# Side-chain swaps in a minibinder against a Geodermatophilaceae acetyltransferase

The target was an acetyltransferase from Geodermatophilaceae: MEITVVDVPERGRFEIRDGERVVGLASYHVHEGVMTLPHTEIDPTMGGRGLGTQLVATVLTAARERGLHVLPYCSFIRKYLVDHPEQLDLVADADRPTFGLAPAHS

The starting minibinder was: GYKEEAKKIFEKLEKALDEDNKKALINALDELDDIFFDYYIKNGGNFEDYEEEFKELTRLFILAALLQRKDKNVTKEKVREQIEEFYKLAMQ

Structure prediction before any mutation:
């Protein structure tokens, strides 16, 4: 099993691949400094292997390196952010309540 | 069943859109994504077998996001049209 995550901007998505086979994806759209993340999926036959976590971690790292904030419309990415609150600064303070995410300060 | 459950989610989606309820809209989209992912994948497909369905669902998410950020080119009617197009595709 050779897992890679590849940015495929011509398809508007990151792909997680096993060799040449696409086994998961995270679609995205970038507009005015914001990456909208509407959909993430992993082939359920590949579940339980941390592939979703690996995919999302790569996508969020890319958003950070590109200086983008994110809009996590996808519930999988919202769950990841709940589990990794150090990444919440990727979501603008004003957007966090809309997605049910912890505020920037208590 | 599946189709009855999906129909209820579409009704939630339309209501959330009409009421400008951002949280309800996101929640209904999330429910829609979950039920159609389960349906398509559990029916023996891989991602590429259902690429058109997932493309159309992705477009719906993008239009909803642009509407919520008040993009000048996206109206409620454009989002509603995409909901209806996805409904036709998904409920066949």
């Amino acid at each position: 099993m050779e897992i890679t995550v590849v940015d495929v901007p011509e398809r508007g998505r990151f792909e997680i691949r096993d060799g040449e086979r696409v086994v998961g994806l995270a679609s995205y759209h970038v507009h005015e400094g914001v990456m909208t993340l509407p959909h993430t999926e992993i082939d359920p036959t590949m579940g339980g292997r941390g592939l979703g976590t690996q995919l999302v971690a790569t996508v969020l790292t890319a958003a950070r390196e590109r200086g983008l904030h994110v809009l996590p419309y996808c519930s999988f990415i919202r769950k990841y952010l709940v589990d990794h609150p150090e990444q919440l600064d990727l979501v603008a303070d004003a957007d966090r309540p809309t997605f049910g995410l912890a505020p920037a300060h208590s | 069943g599946y189709k009855e459950e999906a129909k209820k989610i579409f009704e939630k989606l339309e209501k959330a859109l009409d009421e400008d309820n951002k949280k309800a809209l996101i929640n209904a989209l999330d429910e829609l994504d979950d039920i159609f992912f389960d349906y398509y994948i559990k029916n023996g497909g891989n991602f590429e077998d259902y690429e058109e369905e997932f493309k159309e669902l992705t477009r719906l998410f993008i239009l909803a996001a642009l509407l919520q950020r008040k993009d000048k080119n996206v109206t409620k009617e454009k989002v509603r049209e995409q909901i209806e197009e996805f409904y036709k595709l998904a409920m066949q």

All structures and binding effects described here were predicted by computation, not measured.

## Isoleucine 26 to valine and aspartate 33 to phenylalanine

Swapping isoleucine 26 to valine and aspartate 33 to phenylalanine gave a predicted gain. The starting binder could not be placed reliably on the target, but Val26 on its second helix now lay against target Tyr73 and Phe99, and Phe33 against target His39. Neither swap could be credited alone, and the pair became the working design.

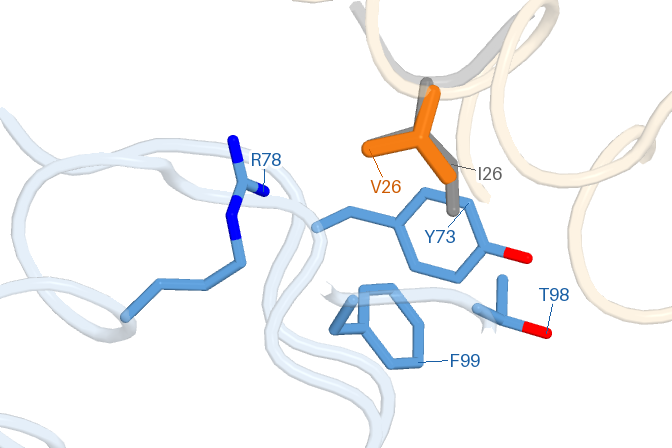
Isoleucine 26 (gray) to valine (orange), with target Tyr73, Arg78, Thr98 and Phe99 in blue. Only one of the repeated predictions is pictured each time, with dashes for its possible hydrogen bonds; some don't hold up in repeat predictions, and the text doesn't count them.

## Lysine 23 to leucine and isoleucine 41 to leucine

Changing lysine 23 to leucine and isoleucine 41 to leucine, both on helix 2, tightened the predicted hold. Lys23 had grazed target Pro97 and Thr98, whereas Leu23 settled against Phe99 and Gly100, a plausible hydrophobic match. Binder position 41 traded packing on target Pro44 for marginal contact with Glu41, and binder Asn27 gained a hydrogen bond to target Arg78. Both swaps were kept, their separate effects unknown.

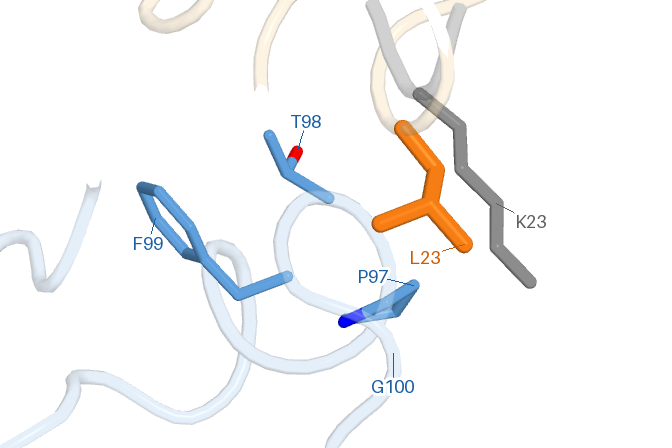
Lysine 23 to leucine, with target Pro97, Thr98, Phe99 and Gly100.

## Aspartate 30 to tyrosine and glutamate 48 to leucine

With aspartate 30 to tyrosine and glutamate 48 to leucine, the modelled grip loosened greatly. Asp30, on helix 2, had hydrogen-bonded to the backbone and side chain of target Ser75, and loop residue Glu48 had formed a salt bridge with target Arg11. The variant had no dependable placement and was discarded; either swap could have been responsible.

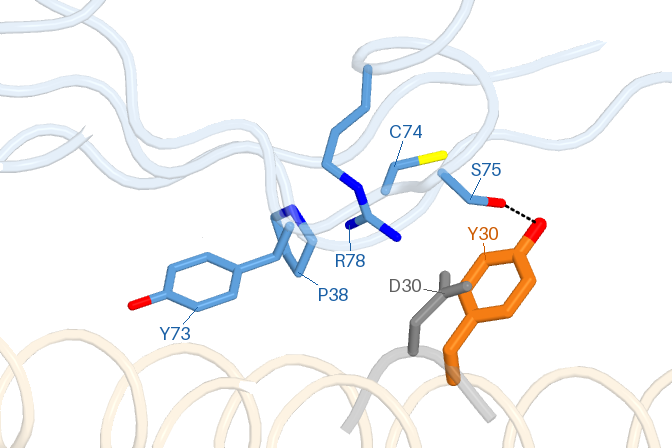
Aspartate 30 to tyrosine, with target Tyr73, Cys74, Ser75 and Arg78.

## Phenylalanine 37 to serine

Phenylalanine 37 to serine yielded a binder predicted to be tighter than the working design. On helix 2, the ring had rested on target His39 and Glu41, while serine hydrogen-bonded to that glutamate. A hydroxyl probably suited the carboxylate better, and Ser37 was retained.

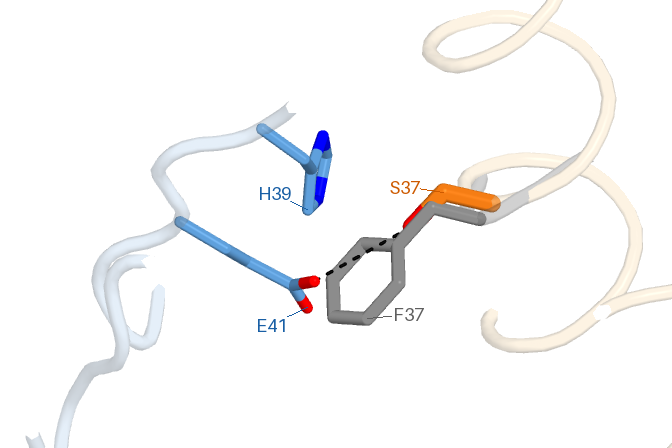
Phenylalanine 37 to serine, with target His39 and Glu41.

## Glutamine 68 to histidine

For glutamine 68 to histidine, the computed verdict was a large loss. Gln68, on helix 3, had hydrogen-bonded to target Tyr73 and packed against Thr98, but histidine scarcely reached either. Its rigid ring probably could not reproduce the amide's geometry. New packing elsewhere did not compensate, so Gln68 stayed.

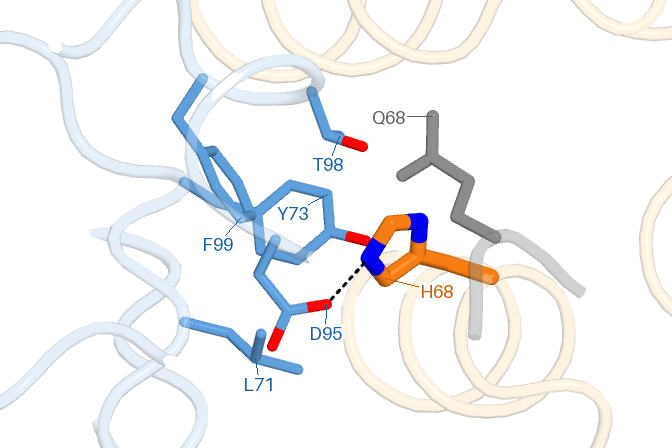
Glutamine 68 to histidine, with target Tyr73, Thr98 and Phe99.

## Arginine 69 to lysine

The effect of arginine 69 to lysine was a looser predicted hold. Lysine preserved this helix 3 position's contact with target Leu71 and salt bridge with Asp95, but binder Val26 and Gln68 both lost their packing on target Thr98. Charge alone seemed insufficient, and arginine was kept.

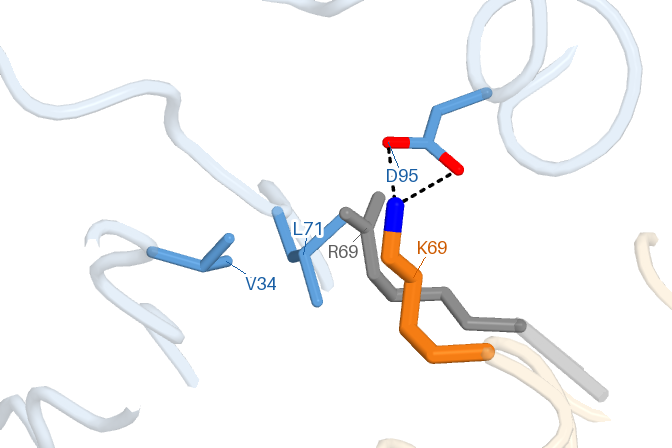
Arginine 69 to lysine, with target Val34, Leu71 and Asp95.

## Alanine 65 to tyrosine

The predicted grip of the alanine 65 to tyrosine variant weakened sharply. Ala65, on helix 3, had sat against target Tyr73; tyrosine met target Val34 and Leu71 instead, while binder Arg69 lost Leu71 and Val26 lost target Thr98. The ring apparently crowded a close fit and was rejected.

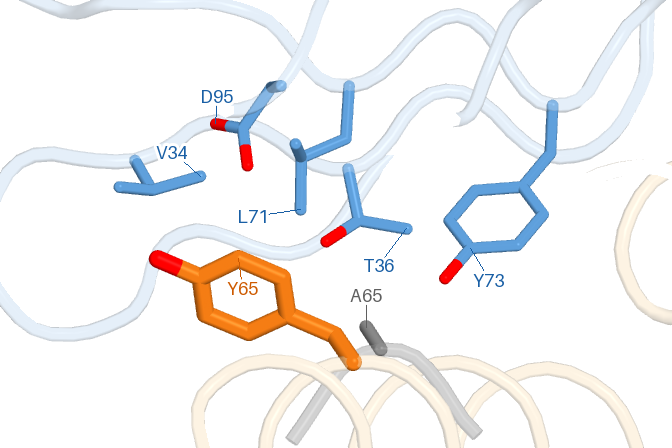
Alanine 65 to tyrosine, with target Val34, Leu71 and Tyr73.

## Alanine 65 to glycine and leucine 66 to phenylalanine

Pairing alanine 65 to glycine with leucine 66 to phenylalanine produced a binder expected to be looser than the working design. Gly65 replaced packing on target Tyr73 with a backbone hydrogen bond, and Phe66 pressed on target His31, which leucine had only brushed. Glycine may have cost both packing and helix stability, although its effect was not isolated. Neither swap was kept.

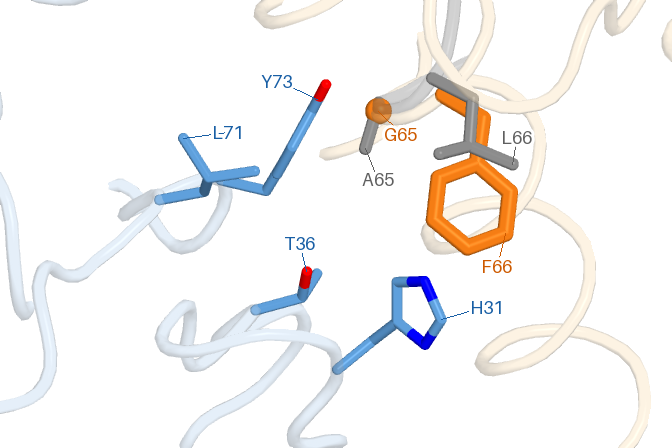
Alanine 65 to glycine and leucine 66 to phenylalanine, with target His31 and Tyr73.

## Lysine 42 to aspartate

Lysine 42 to aspartate registered a predicted gain and was carried forward. Neither side chain at this helix 2 position touched the target consistently, so the contacts did not explain the result.

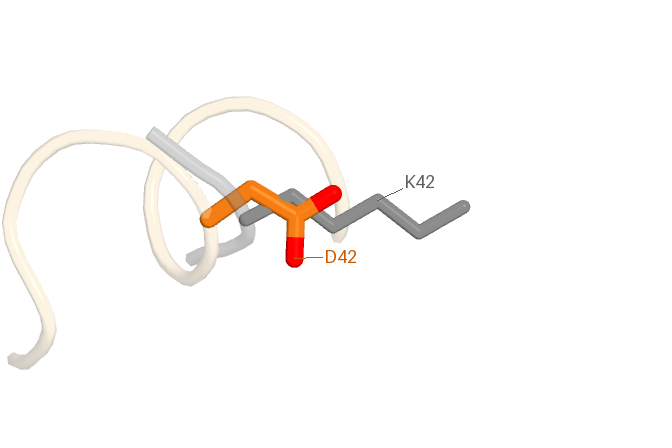
Lysine 42 to aspartate, with no target residue near enough to draw.

## Phenylalanine 33 to tyrosine

Changing phenylalanine 33 to tyrosine made the computed hold tighter. Both rings lay on target Pro38 and His39, and no new hydrogen bond appeared to account for the hydroxyl's benefit. Tyr33 joined the working design.

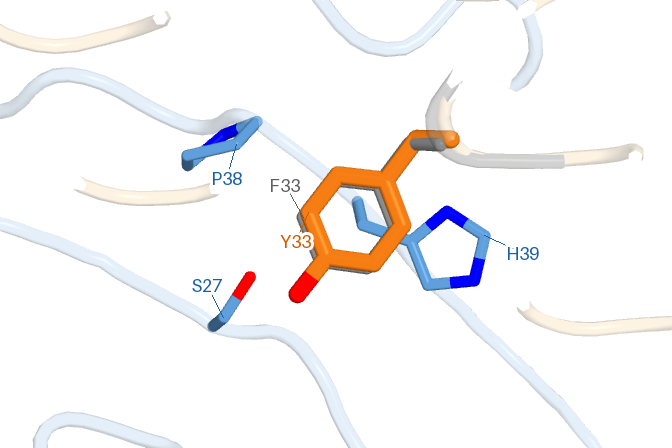
Phenylalanine 33 to tyrosine, with target Ser27, Pro38 and His39.

## Aspartate 30 to glycine

The modelled grip of the aspartate 30 to glycine variant slackened greatly. Glycine gave up the packing on target Cys74 and Ser75 and the hydrogen bonds to Ser75. The binder shifted, making new contacts through Phe47 and Phe61, but its Leu23 left target Phe99 and Gly100, and its Ser37 left target Glu41. Asp30 therefore seemed to anchor helix 2, and it stayed.

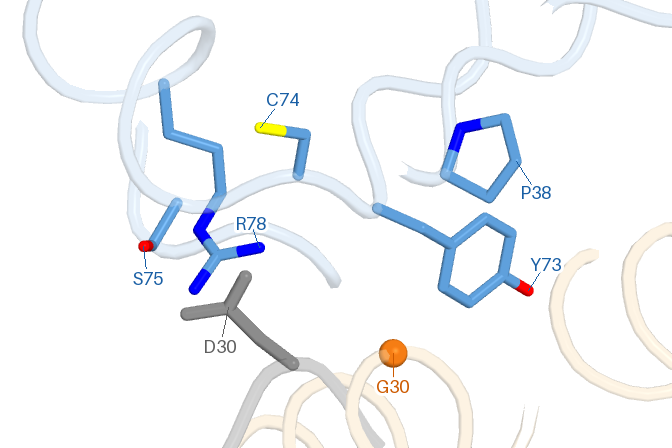
Aspartate 30 to glycine, with target Tyr73, Cys74, Ser75 and Arg78.

## Tyrosine 50 to tryptophan

Tyrosine 50 to tryptophan gave a binder predicted to hold more tightly than the working design. This helix 3 position stayed on target Leu25 but exchanged its packing and hydrogen bond with His39 for packing on target Glu41. Binder Asp34 also lost a hydrogen bond to His39, while binder Glu51 gained packing on target Arg13. The broader ring's fit perhaps outweighed the lost bonds, and Trp50 was adopted.

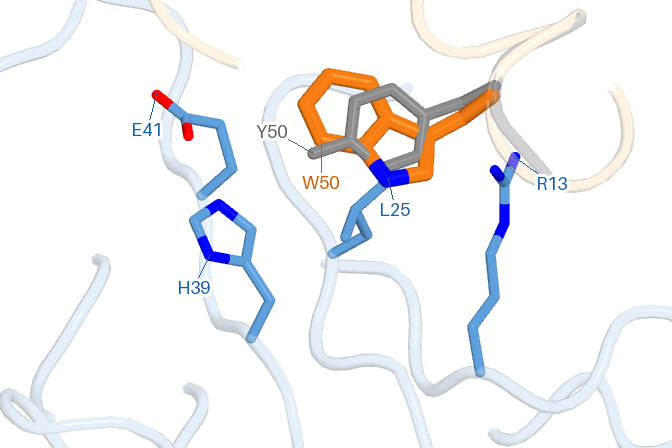
Tyrosine 50 to tryptophan, with target Arg13, Leu25, His39 and Glu41.

## Alanine 64 to valine

The predicted verdict on alanine 64 to valine was roughly neutral. Both side chains merely skimmed target Tyr73 from helix 3, so the added bulk apparently found little to engage. Ala64 remained.

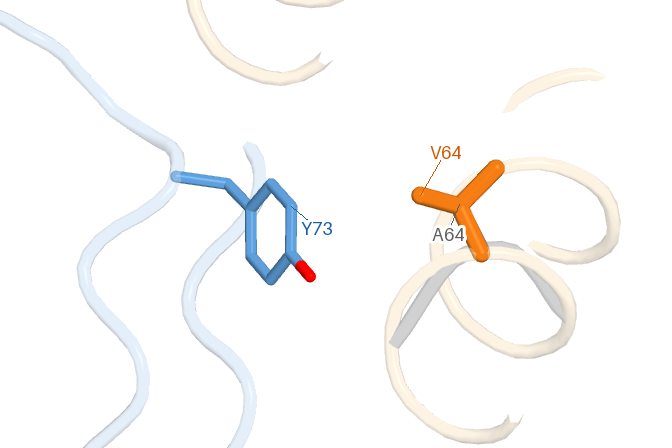
Alanine 64 to valine, with target Tyr73.

## Leucine 29 to tyrosine

Swapping leucine 29 to tyrosine left the computed hold far looser. Leu29, on helix 2, had packed against target Tyr73, which the new ring hardly touched. Binder Ala64 and Ala65 gained contacts with Tyr73, while Val26 lost target Thr98, suggesting that the larger side chain disturbed the local fit. Leucine was retained.

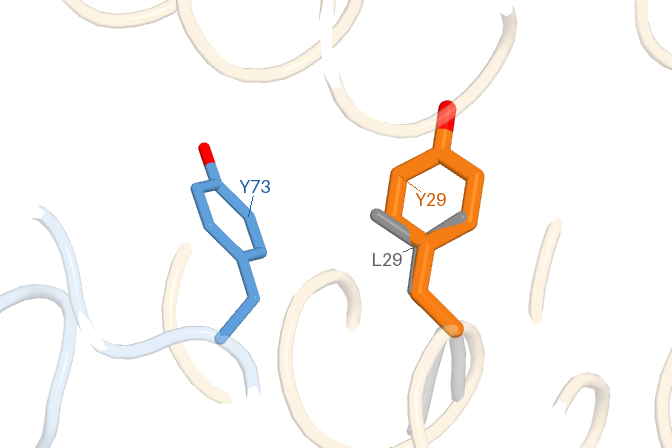
Leucine 29 to tyrosine, with target Tyr73.

## Glutamate 51 to glutamine

The expected grip of the glutamate 51 to glutamine variant was much weaker. Glu51, on helix 3, had lain against target Arg11 and Arg13 and formed a salt bridge with Arg13; glutamine kept only the Arg11 contact. Since the two are similar in size, the missing charge was the likely cause, and Glu51 stayed.

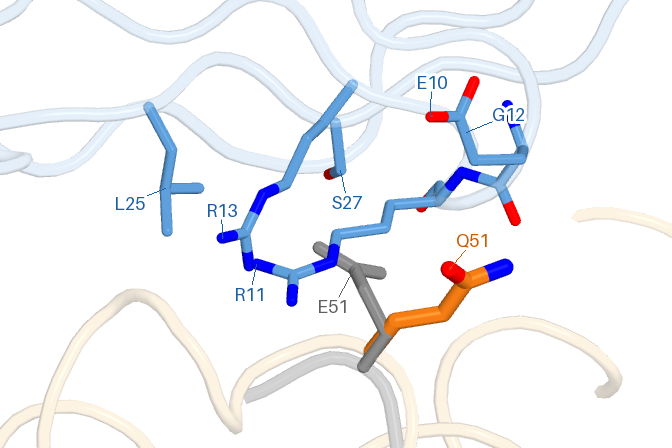
Glutamate 51 to glutamine, with target Arg11, Arg13 and Leu25.

## Tyrosine 33 to lysine

Tyrosine 33 to lysine resulted in a binder predicted to be far looser than the working design. Lysine still touched target His39 but lost Pro38, and the hydrogen bonds from binder Asn27 and Ser37 to target Arg78 and Glu41 disappeared. A ring here probably helped seat helix 2, so tyrosine was kept.

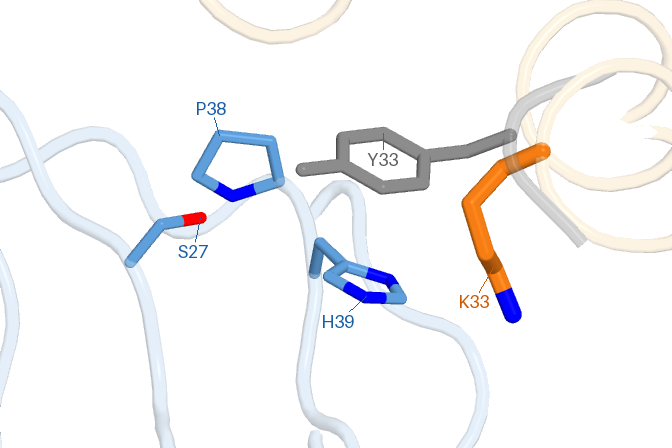
Tyrosine 33 to lysine, with target Ser27, Pro38 and His39.

## The resulting design and what the predictions favored

The best design overall carried Leu23, Val26, Tyr33, Ser37, Leu41, Asp42 and Trp50. It had a confidently modelled interface and was predicted to bind far better than the starting minibinder.

Its sequence was: GYKEEAKKIFEKLEKALDEDNKLALVNALDELYDIFSDYYLDNGGNFEDWEEEFKELTRLFILAALLQRKDKNVTKEKVREQIEEFYKLAMQ

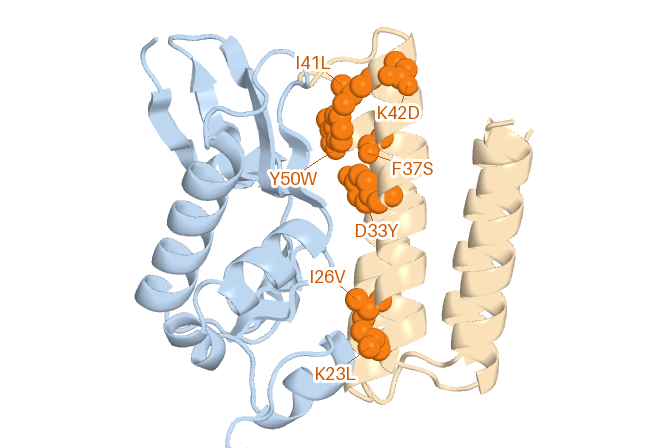
The final complex, with the target pale blue, the binder pale orange and side chains that differ from the start as orange spheres.

The predictions favored a binder that surrounded target Tyr73 and the nearby Thr98 and Phe99 with aliphatic side chains: Leu23, Val26, Leu29 and a small Ala65. Binder Gln68 added a hydrogen bond to Tyr73. Aromatic rings were preferred at binder position 33, against target Pro38 and His39, and at position 50, against target Leu25 and Glu41. Binder Phe47 and Phe61 also packed at the interface but were never varied.

Among polar contacts, the models favored binder Asp30 opposite target Ser75, Ser37 opposite Glu41, a negative Glu51 opposite Arg13, and Arg69 opposite Asp95. They also preferred aspartate to lysine at binder position 42, without a contact to explain it.

The predictions disfavored tyrosine at binder positions 29 and 65, glycine at 30, lysine at 33 and histidine at 68. Even conservative swaps at the salt bridges, glutamine at 51 and lysine at 69, weakened predicted binding.